# Reading a predicted interface on HxlR, one edit at a time

Target, the bacterial HTH-type transcriptional activator HxlR: MSKAKQSISCCPPQAASASEETYCPVEATINLIGGKYKSLILWKLAHNTLRFSQLRREVPGATPKMLTQQLRELETHGLIRRKVFPVVPPKVEYSLTAFGHSLKPVLEAMYTWGTGYLHTQGLEVNCSMEPFAEEDEAEIA

Starting design, an 83-residue minibinder: SRLFDELMSVLLEALRREGPGADFDEAKKESRRLIEENGGKISQDDLDDAFAVLVIDIEEAKSDEERIEILRNFVRTLMEMAQ

Predicted starting complex, target first:
Amino acid sequence: MSKAKQSISCCPPQAASASEETYCPVEATINLIGGKYKSLILWKLAHNTLRFSQLRREVPGATPKMLTQQLRELETHGLIRRKVFPVVPPKVEYSLTAFGHSLKPVLEAMYTWGTGYLHTQGLEVNCSMEPFAEEDEAEIA
Amino acid sequence: SRLFDELMSVLLEALRREGPGADFDEAKKESRRLIEENGGKISQDDLDDAFAVLVIDIEEAKSDEERIEILRNFVRTLMEMAQ
Repeated sequence: MSKAKQSISCCPPQAASASEETYCPVEATINLIGGKYKSLILWKLAHNTLRFSQLRREVPGATPKMLTQQLRELETHGLIRRKVFPVVPPKVEYSLTAFGHSLKPVLEAMYTWGTGYLHTQGLEVNCSMEPFAEEDEAEIA
Repeated sequence: SRLFDELMSVLLEALRREGPGADFDEAKKESRRLIEENGGKISQDDLDDAFAVLVIDIEEAKSDEERIEILRNFVRTLMEMAQ
């Protein structure tokens, strides 16, 4: 009956199947905002609703294909919404959802910690992410 | 209609080369050049937005026949934008 080593070696692979399994909270957050441009996109959209062309200028390191892919993933996760206006020329706007806005404290903590880290490395902040001010809150009806 | 045919040719060639996942970057540059050569004007912001929609529409289409129709409508839109 008592088999000491027949059970779990260390970590049950609840997330091994990549299905709707329980995740570590940090891992869950990384899955939503990780990647090369997602945090920057979210930061910029926390300040303003932006057209695709404006996001191109705000995220200049991304090719149009990469930007489109990143935006599509963020939309699939419910963090942003895309609005296409039925006009000529077509106009596309992106904005944060309420769920997307809930990430703002996380992004701010990352910025603050990263700023301190860069300082310890003797590096200056060189980033287009502007700190949030109270009048920069995005959800104005 | 010569502009229509030239724009269609550029977009069809991009679709042929790159498939349904096309980003149309080179086709966008050539489209702007063709429009300007024919006396039209189009803002880069409007062009970028229009192509962002095209990329999504082409990728989501279910057949090449549907993709061709999307391109036809897109060219008509570009020509209207350029007036």

## The site and the starting design

HxlR is a DNA-binding protein that switches on genes in bacteria. The site used here combines helical residues (Phe52, Ser53, Arg56, Arg57, Lys65, Thr68, Arg72), strand residues (Arg82, Val84, Lys91, Val92, Tyr94) and loop residues, among them Arg51 and the prolines Pro86, Pro89 and Pro90. It is rich in positive charge, with greasy patches between the charges.

The binder meets it mostly with helix 3. Binder Asp45, Asp46, Asp48, Asp49 and Glu59 form salt bridges with target Arg57, Arg51, Arg56, Arg51 and Arg72 in turn. Between them, binder Ala50, Ala52, Val53 and Ile56 rest on target Pro90, Phe52, Val84 and Arg82. Helix 4 adds Thr77 and Met81 against the prolines, and a loop places Asp23 on Lys65.

Every structure and every ranking here is computed, not measured, so whether any of these designs binds in reality is unknown. Each candidate is compared with the incumbent, the best design so far.

## Helix 3 across Arg72, Arg56 and Pro90

What happens when G21N, in a binder loop, is joined by E59R, which reverses a charge on helix 3?

The candidate ranks far higher in silico and becomes the incumbent. The contacts do not readily explain this. Binder Glu59 had a salt bridge with target Arg72; Arg59 lies against that same arginine with like charge. Asn21 makes no steady contact. Elsewhere Val53 gains Lys91 and Ile56 gains Val92, while Asp46 loses its salt bridge with Arg51. The gain belongs to the pair, and nothing here separates the two edits.

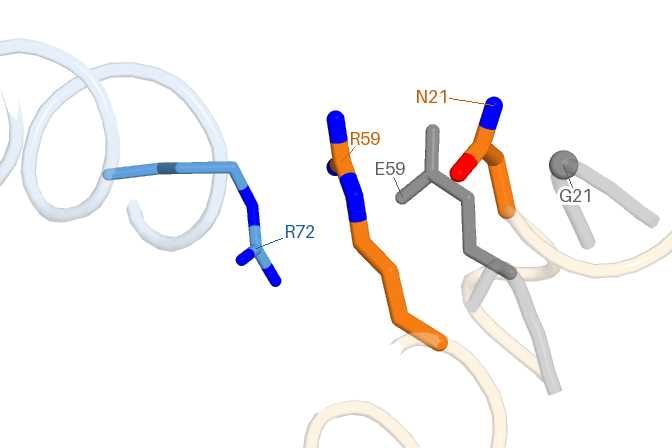
Close-up of E59R and G21N with target Arg72; the old side chain is gray, the new one orange and the target's residues blue. Here and below, any dashes link polar atoms that lie close in one sampled model; the text counts only contacts that most of the models share.

Can helix 3 take D48E, which adds length but keeps the charge, together with V53T, which keeps roughly the same size but adds polarity?

This candidate underperforms by a wide margin in silico, and the incumbent stays. Binder Asp48 held a salt bridge with target Arg56, and Val53 sat among Val84, Pro90, Lys91 and Val92. With both edits, the model no longer places the binder confidently, so there are no new contacts to read. A polar threonine may suit that mostly greasy pocket poorly, but D48E could be equally to blame.

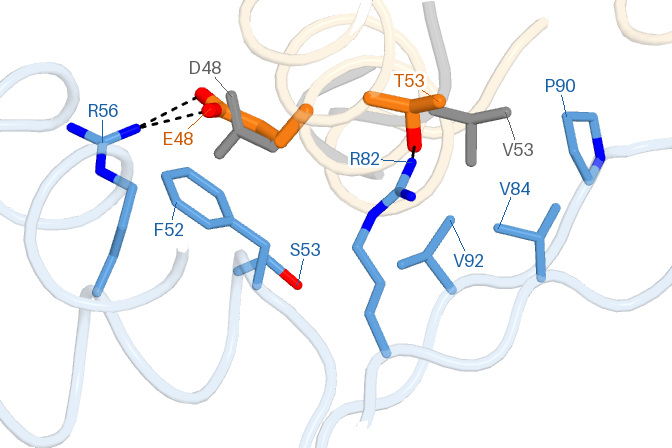
Close-up of V53T and D48E with target Phe52, Ser53, Arg56, Arg82, Val84, Pro90 and Val92.

Does D48E fare differently beside A50W, which puts a large aromatic ring two positions along helix 3?

It ranks far lower, and the incumbent is kept. Glu48 does keep the salt bridge with target Arg56, and Trp50 still rests on Pro90 as Ala50 did. The neighbors shift, though: Asp49 loses Lys91, and Val53 loses both Pro90 and Lys91. Asp46 regains its bridge to Arg51, Val55 reaches Thr68 and Met81 reaches Pro90. Tryptophan's bulk may be what disturbs the helix, although the two edits were not tested apart.

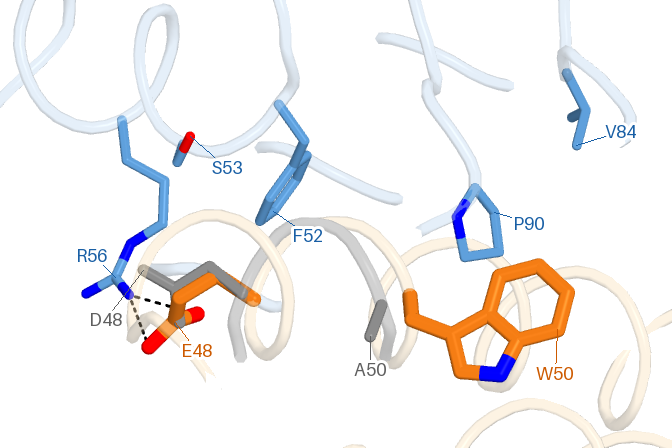
Close-up of D48E and A50W with target Phe52, Ser53, Arg56, Val84 and Pro90.

## The loop by Lys65 and the start of helix 2

How does the incumbent respond to D23T in the loop, combined with R59E, which restores the original glutamate on helix 3?

The pair outperforms the incumbent in silico and replaces it. Binder Asp23 touched only target Lys65; Thr23 touches Lys65 and Thr68. At position 59, a like-charge encounter with Arg72 becomes a salt bridge again. Opposite charges now meet where like charges did, a plausible source of the gain, but the wider contact of Thr23 may contribute too.

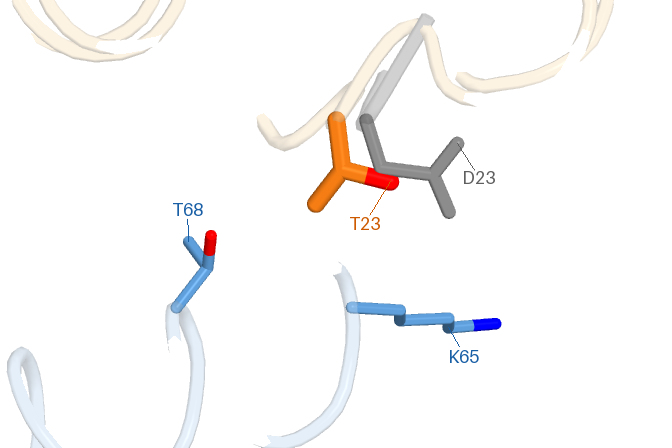
Close-up of D23T with target Lys65 and Thr68.

What follows from K28F on helix 2, which swaps a positive charge for an aromatic ring, along with A50S on helix 3?

The result ranks far lower, so the incumbent remains. Binder Lys28 was near target Arg56 with like charge, and Phe28 scarcely reaches that arginine. Ser50 still touches Pro90. Around them, Thr23 loses Thr68, Asp49 loses Lys91 and Val53 loses Pro90, while Asp46 regains its salt bridge with Arg51. Removing a like-charge encounter might have been expected to help, so the contacts leave the size of the drop unexplained.

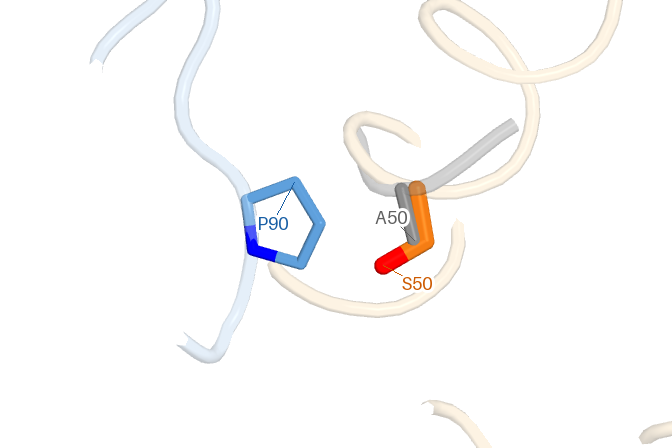
Close-up of A50S with target Pro90.

## The middle of helix 3, against Arg51 and Phe52

Will D49E and V53L, each a modest enlargement of a helix 3 side chain, be accepted together?

In silico the candidate falls far below the incumbent, which stands. Binder Asp49 had a salt bridge with target Arg51 and hydrogen bonds to the side chain and backbone of Ser53; Val53 filled the space among Val84, Pro90, Lys91 and Val92. The variant has no confidently modelled pose. Both edits keep the chemical character and add size, so a tight fit is one possible reason, without showing which edit matters more.

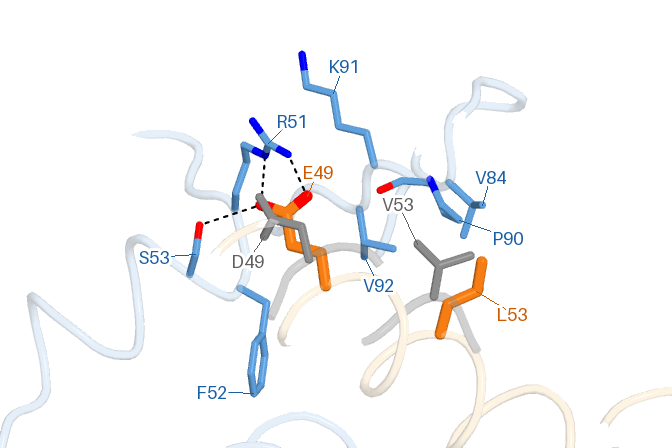
Close-up of D49E and V53L with target Arg51, Phe52, Ser53, Val84, Pro90, Lys91 and Val92.

What if D49E comes instead with A52E, which puts a charged side chain where a small one faced the target?

Again the candidate ranks far lower and is not carried forward, even though its contact record looks rich. Glu49 keeps the bridge to target Arg51 and a hydrogen bond to Ser53, and adds one to the backbone of Val92, but loses its bond to the backbone of Ser53. Glu52 touches Phe52 and Val92 and hydrogen-bonds with Thr68 and Tyr94. Placing a negative charge against phenylalanine is probably costly, and more contacts evidently do not guarantee a better ranking.

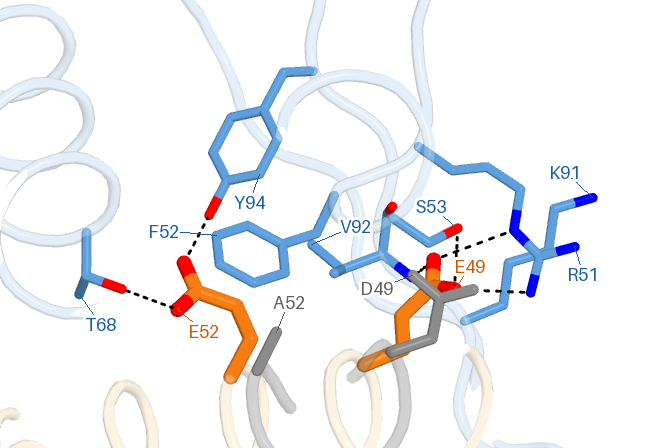
Close-up of D49E and A52E with target Arg51, Phe52, Ser53, Thr68, Lys91, Val92 and Tyr94.

## Where helix 3 and helix 4 share the work

Consider I56A, which trims a greasy side chain on helix 3, with E80V, which removes a charge on helix 4. How does the pair rank?

Far lower in silico, leaving the incumbent in place. Binder Ile56 lay across target Arg82, Val84 and Val92, and Ala56 keeps only Arg82. Glu80 touched Val88, while Val80 hardly meets it. The smaller alanine covers less greasy surface, which probably hurts, though the change at position 80 may share the blame.

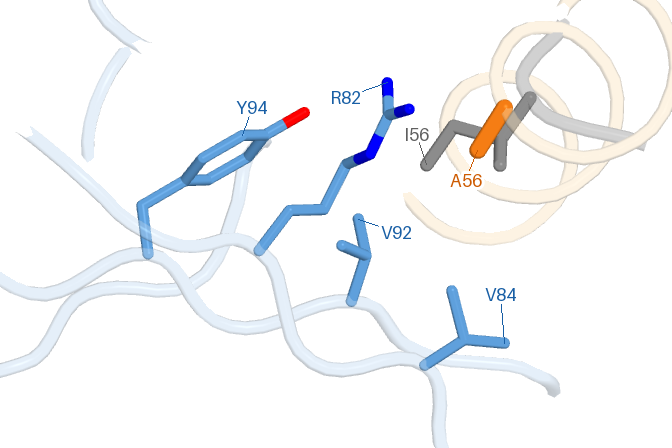
Close-up of I56A with target Arg82, Val84, Val92 and Tyr94.

Can the interface absorb A52G on helix 3 and M81R on helix 4?

This candidate underperforms heavily, and the incumbent is unchanged. Binder Ala52 rested on target Phe52, and Met81 on Pro89. The prediction offers no reliable placement for the variant. Exchanging greasy methionine for a positive charge, near a target already full of arginines, looks unfavorable, but the glycine may matter as much.

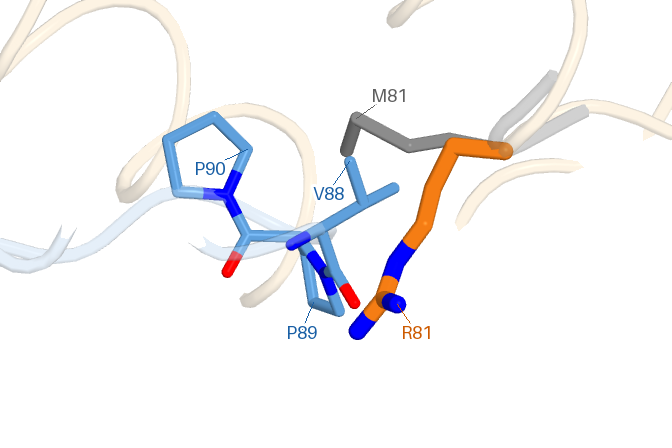
Close-up of M81R, the variant laid onto the earlier design's pose, with target Val88, Pro89 and Pro90.

What do D49S and E60N do together, each replacing an acidic side chain on helix 3 with a neutral polar one?

They send the candidate far down the ranking, and neither is kept. In the incumbent, binder Asp49 pairs with target Arg51 and hydrogen-bonds to Ser53, while Glu60 has a salt bridge with Arg82. With both altered, the pose is no longer predicted with confidence. Losing two negative charges that face arginines is a reasonable explanation, shared between the edits.

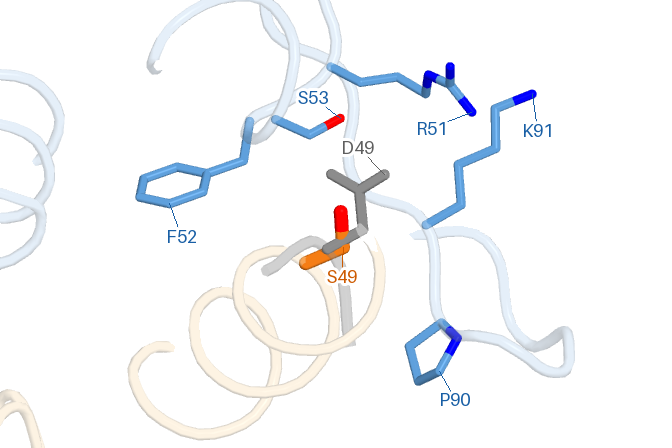
Close-up of D49S with target Arg51, Phe52, Ser53, Pro90 and Lys91.

If A52G is paired with M81D, a negative charge on helix 4 rather than a positive one, does the ranking change?

The candidate still ranks far lower than the incumbent, which holds its place. Once more, the modelled complex is too uncertain to give contacts for Gly52 or Asp81. Neither sign of charge succeeds in place of Met81, which fits a preference for a greasy side chain against Pro89. Yet A52G is present both times and could account for either failure.

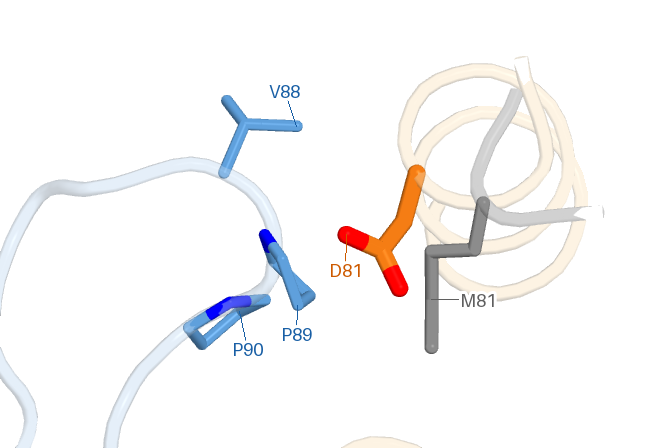
Close-up of M81D with target Val88, Pro89 and Pro90.

## Helix 2, the far half of helix 3 and the loop

What is the effect of K28R on helix 2, which conserves charge, with E59Y on helix 3, which trades charge for an aromatic ring?

The pair ranks higher in silico and becomes the incumbent. Arg28 remains near target Arg56 with like charge, as Lys28 did. Tyr59 gives up the salt bridge with Arg72 and rests on that arginine instead, while Ile56 loses its touch on Val84. Aromatic rings can interact favorably with positive charge, so Tyr59 may help, but K28R is not ruled out as a contributor.

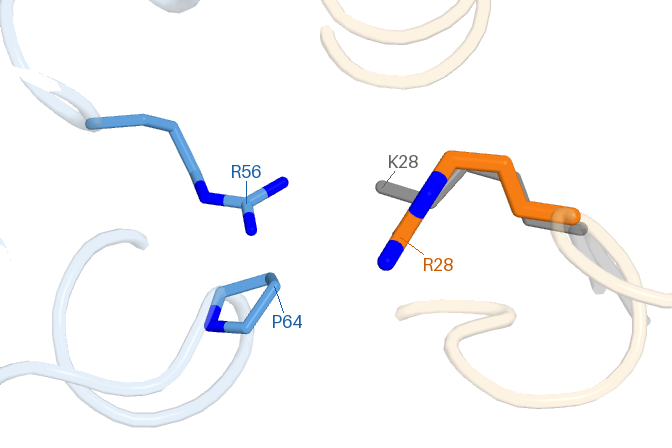
Close-up of K28R with target Arg56 and Pro64.

Next come E6A on helix 1 and D57W on helix 3, at two positions with no steady target contact. Do they alter the ranking?

They do: the candidate outperforms the incumbent in silico and takes over. Position 6 makes no steady contact before or after. Trp57, by contrast, settles on target Val84 and Pro86, which Asp57 did not touch. A large aromatic side chain covering greasy surface is the likelier source of the gain, although the pair was not split.

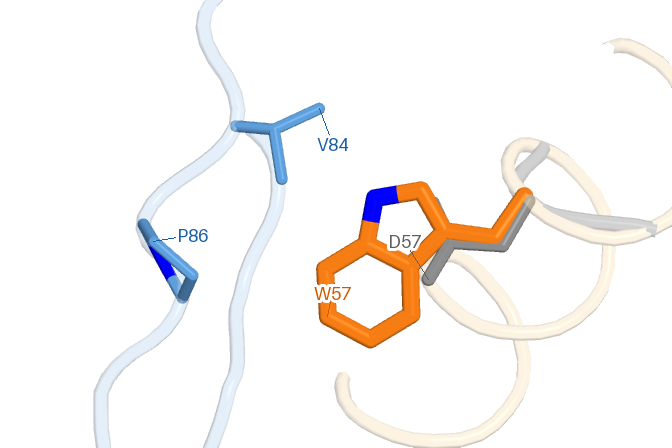
Close-up of D57W with target Val84 and Pro86.

Would larger aromatic side chains help elsewhere, with T23W in the loop and T77F on helix 4?

No; this version ranks far lower and is dropped. Trp23 keeps target Lys65 and Thr68 and adds Gln69, and Phe77 keeps Val88 and Pro90. Ala50 even gains a backbone-to-backbone hydrogen bond with Pro90, and the only listed loss is Asp48's packing on Ser53. The contacts do not account for so large a drop; excess bulk is only a guess.

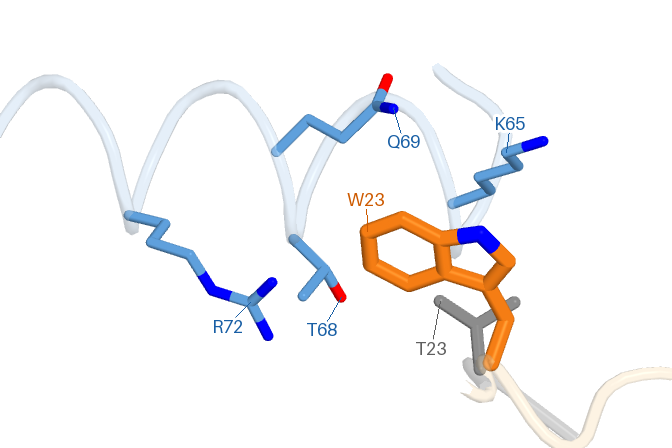
Close-up of T23W with target Lys65, Thr68, Gln69 and Arg72.

## Helix 3 again, from Pro89 to the strands

How does helix 3 take D46S, which removes a charge, with A52V, which slightly enlarges a small greasy side chain?

The candidate underperforms strongly in silico, and the incumbent stays. Binder Asp46 rested on target Pro89, which Ser46 scarcely reaches. Val52 still sits on Phe52, but Thr23 loses Thr68 and Asp48 loses its packing on Ser53. The extra size of valine may crowd the spot, though the loss at position 46 is just as open to blame.

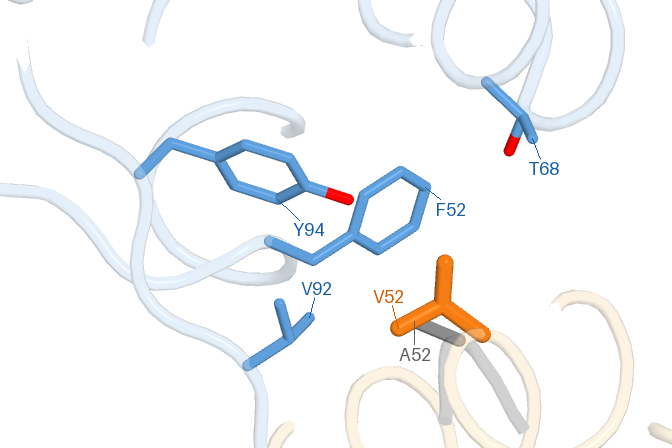
Close-up of A52V with target Phe52, Thr68, Val92 and Tyr94.

What does D49N do, keeping the shape of aspartate but not its charge, when R28H is made on helix 2?

The candidate ranks lower, a plain drop rather than a large one, and the incumbent is retained. Asn49 still touches target Arg51, Ser53 and Lys91, and hydrogen-bonds to Ser53 and to the backbone of Phe52 and Ser53. What it lacks is the salt bridge with Arg51, and that missing charge probably matters. His28 has no steady contact, where Arg28 was near Arg56, so its part is unclear.

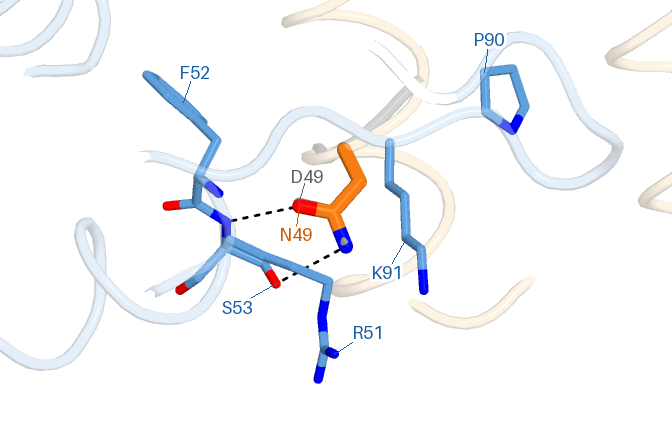
Close-up of D49N with target Arg51, Phe52, Ser53, Pro90 and Lys91.

Finally, how do T23D, which restores the loop's original aspartate, and I56V, which shortens a greasy side chain on helix 3, rank together?

They rank lower, again by a plain margin, and the incumbent is not replaced. Asp23 keeps target Lys65 but loses Thr68. Val56 keeps Arg82 but loses Val84 and Val92. The smaller valine probably covers less of the greasy strand surface, while the loop edit may add to the loss.

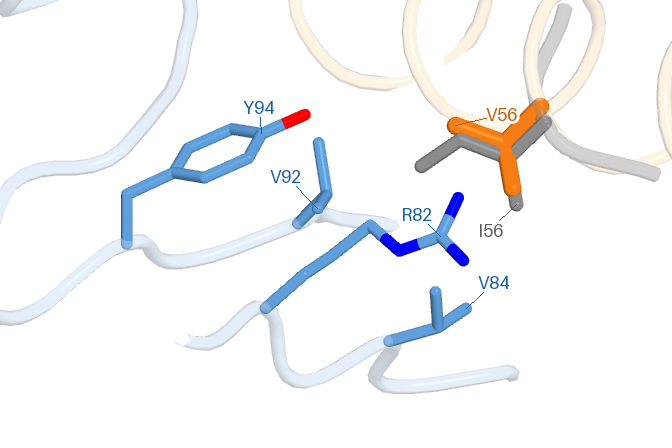
Close-up of I56V with target Arg82, Val84, Val92 and Tyr94.

## The design left standing

The best design is the incumbent set by E6A/D57W. Relative to the start it carries E6A, G21N, D23T, K28R, D57W and E59Y, and it ranks far higher in silico, with a confidently predicted interface.

Best design: SRLFDALMSVLLEALRREGPNATFDEARKESRRLIEENGGKISQDDLDDAFAVLVIWIYEAKSDEERIEILRNFVRTLMEMAQ

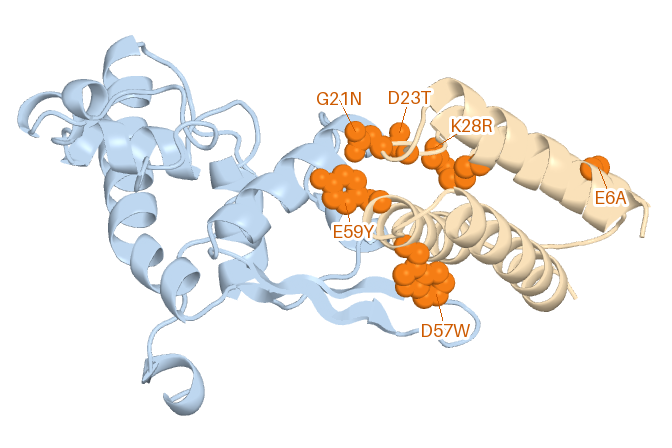
The whole final complex, target pale blue and binder pale orange, with the side chains that differ from the start as orange spheres.

## What this target wants from a binder

The predictions favor a helix that alternates acidic side chains, aimed at the target's arginines, with small or greasy ones for the surface between them. Because every candidate carried two edits, these lessons concern patterns, not proven single effects.

The clearest acidic position is binder Asp49, facing target Arg51 and Ser53. Glutamate, serine and asparagine all rank lower there, with several different partners, so both the charge and the short length seem to matter. Asp48, opposite Arg56, looks similar: glutamate ranks far lower twice, although it can keep the salt bridge. Asp45 with Arg57 was never varied, and Glu60 with Arg82 was changed only alongside Asp49, so their value rests on their contacts.

Between the charges, the predictions favor keeping Ala52 against Phe52, since glycine, valine and glutamate all accompany large drops. Ala50, by Pro90, also appears best left small and nonpolar. Val53 did not tolerate threonine or leucine in the pairs tried, and Ile56 seems to need its full size over Val84 and Val92. On helix 4, Met81 against Pro89 is better left uncharged, with the caution that A52G accompanied both tests.

The edges are more forgiving. Position 59, beside Arg72, appears in improving pairs as arginine, glutamate and tyrosine, with tyrosine in the best design. Tryptophan at 57 suits the patch of Val84 and Pro86, but aromatic bulk is no general remedy, as the pairs with A50W, K28F and T23W/T77F suggest. Threonine at 23 is favored over aspartate or tryptophan, and a positive side chain at 28 is acceptable despite nearby Arg56.

What to avoid, then, is neutralizing the acids that face arginines, putting charge against Phe52, or resizing the tightly placed side chains in the middle of helix 3. A longer list of contacts is not enough to recommend an edit: several candidates kept or gained contacts and still ranked far lower.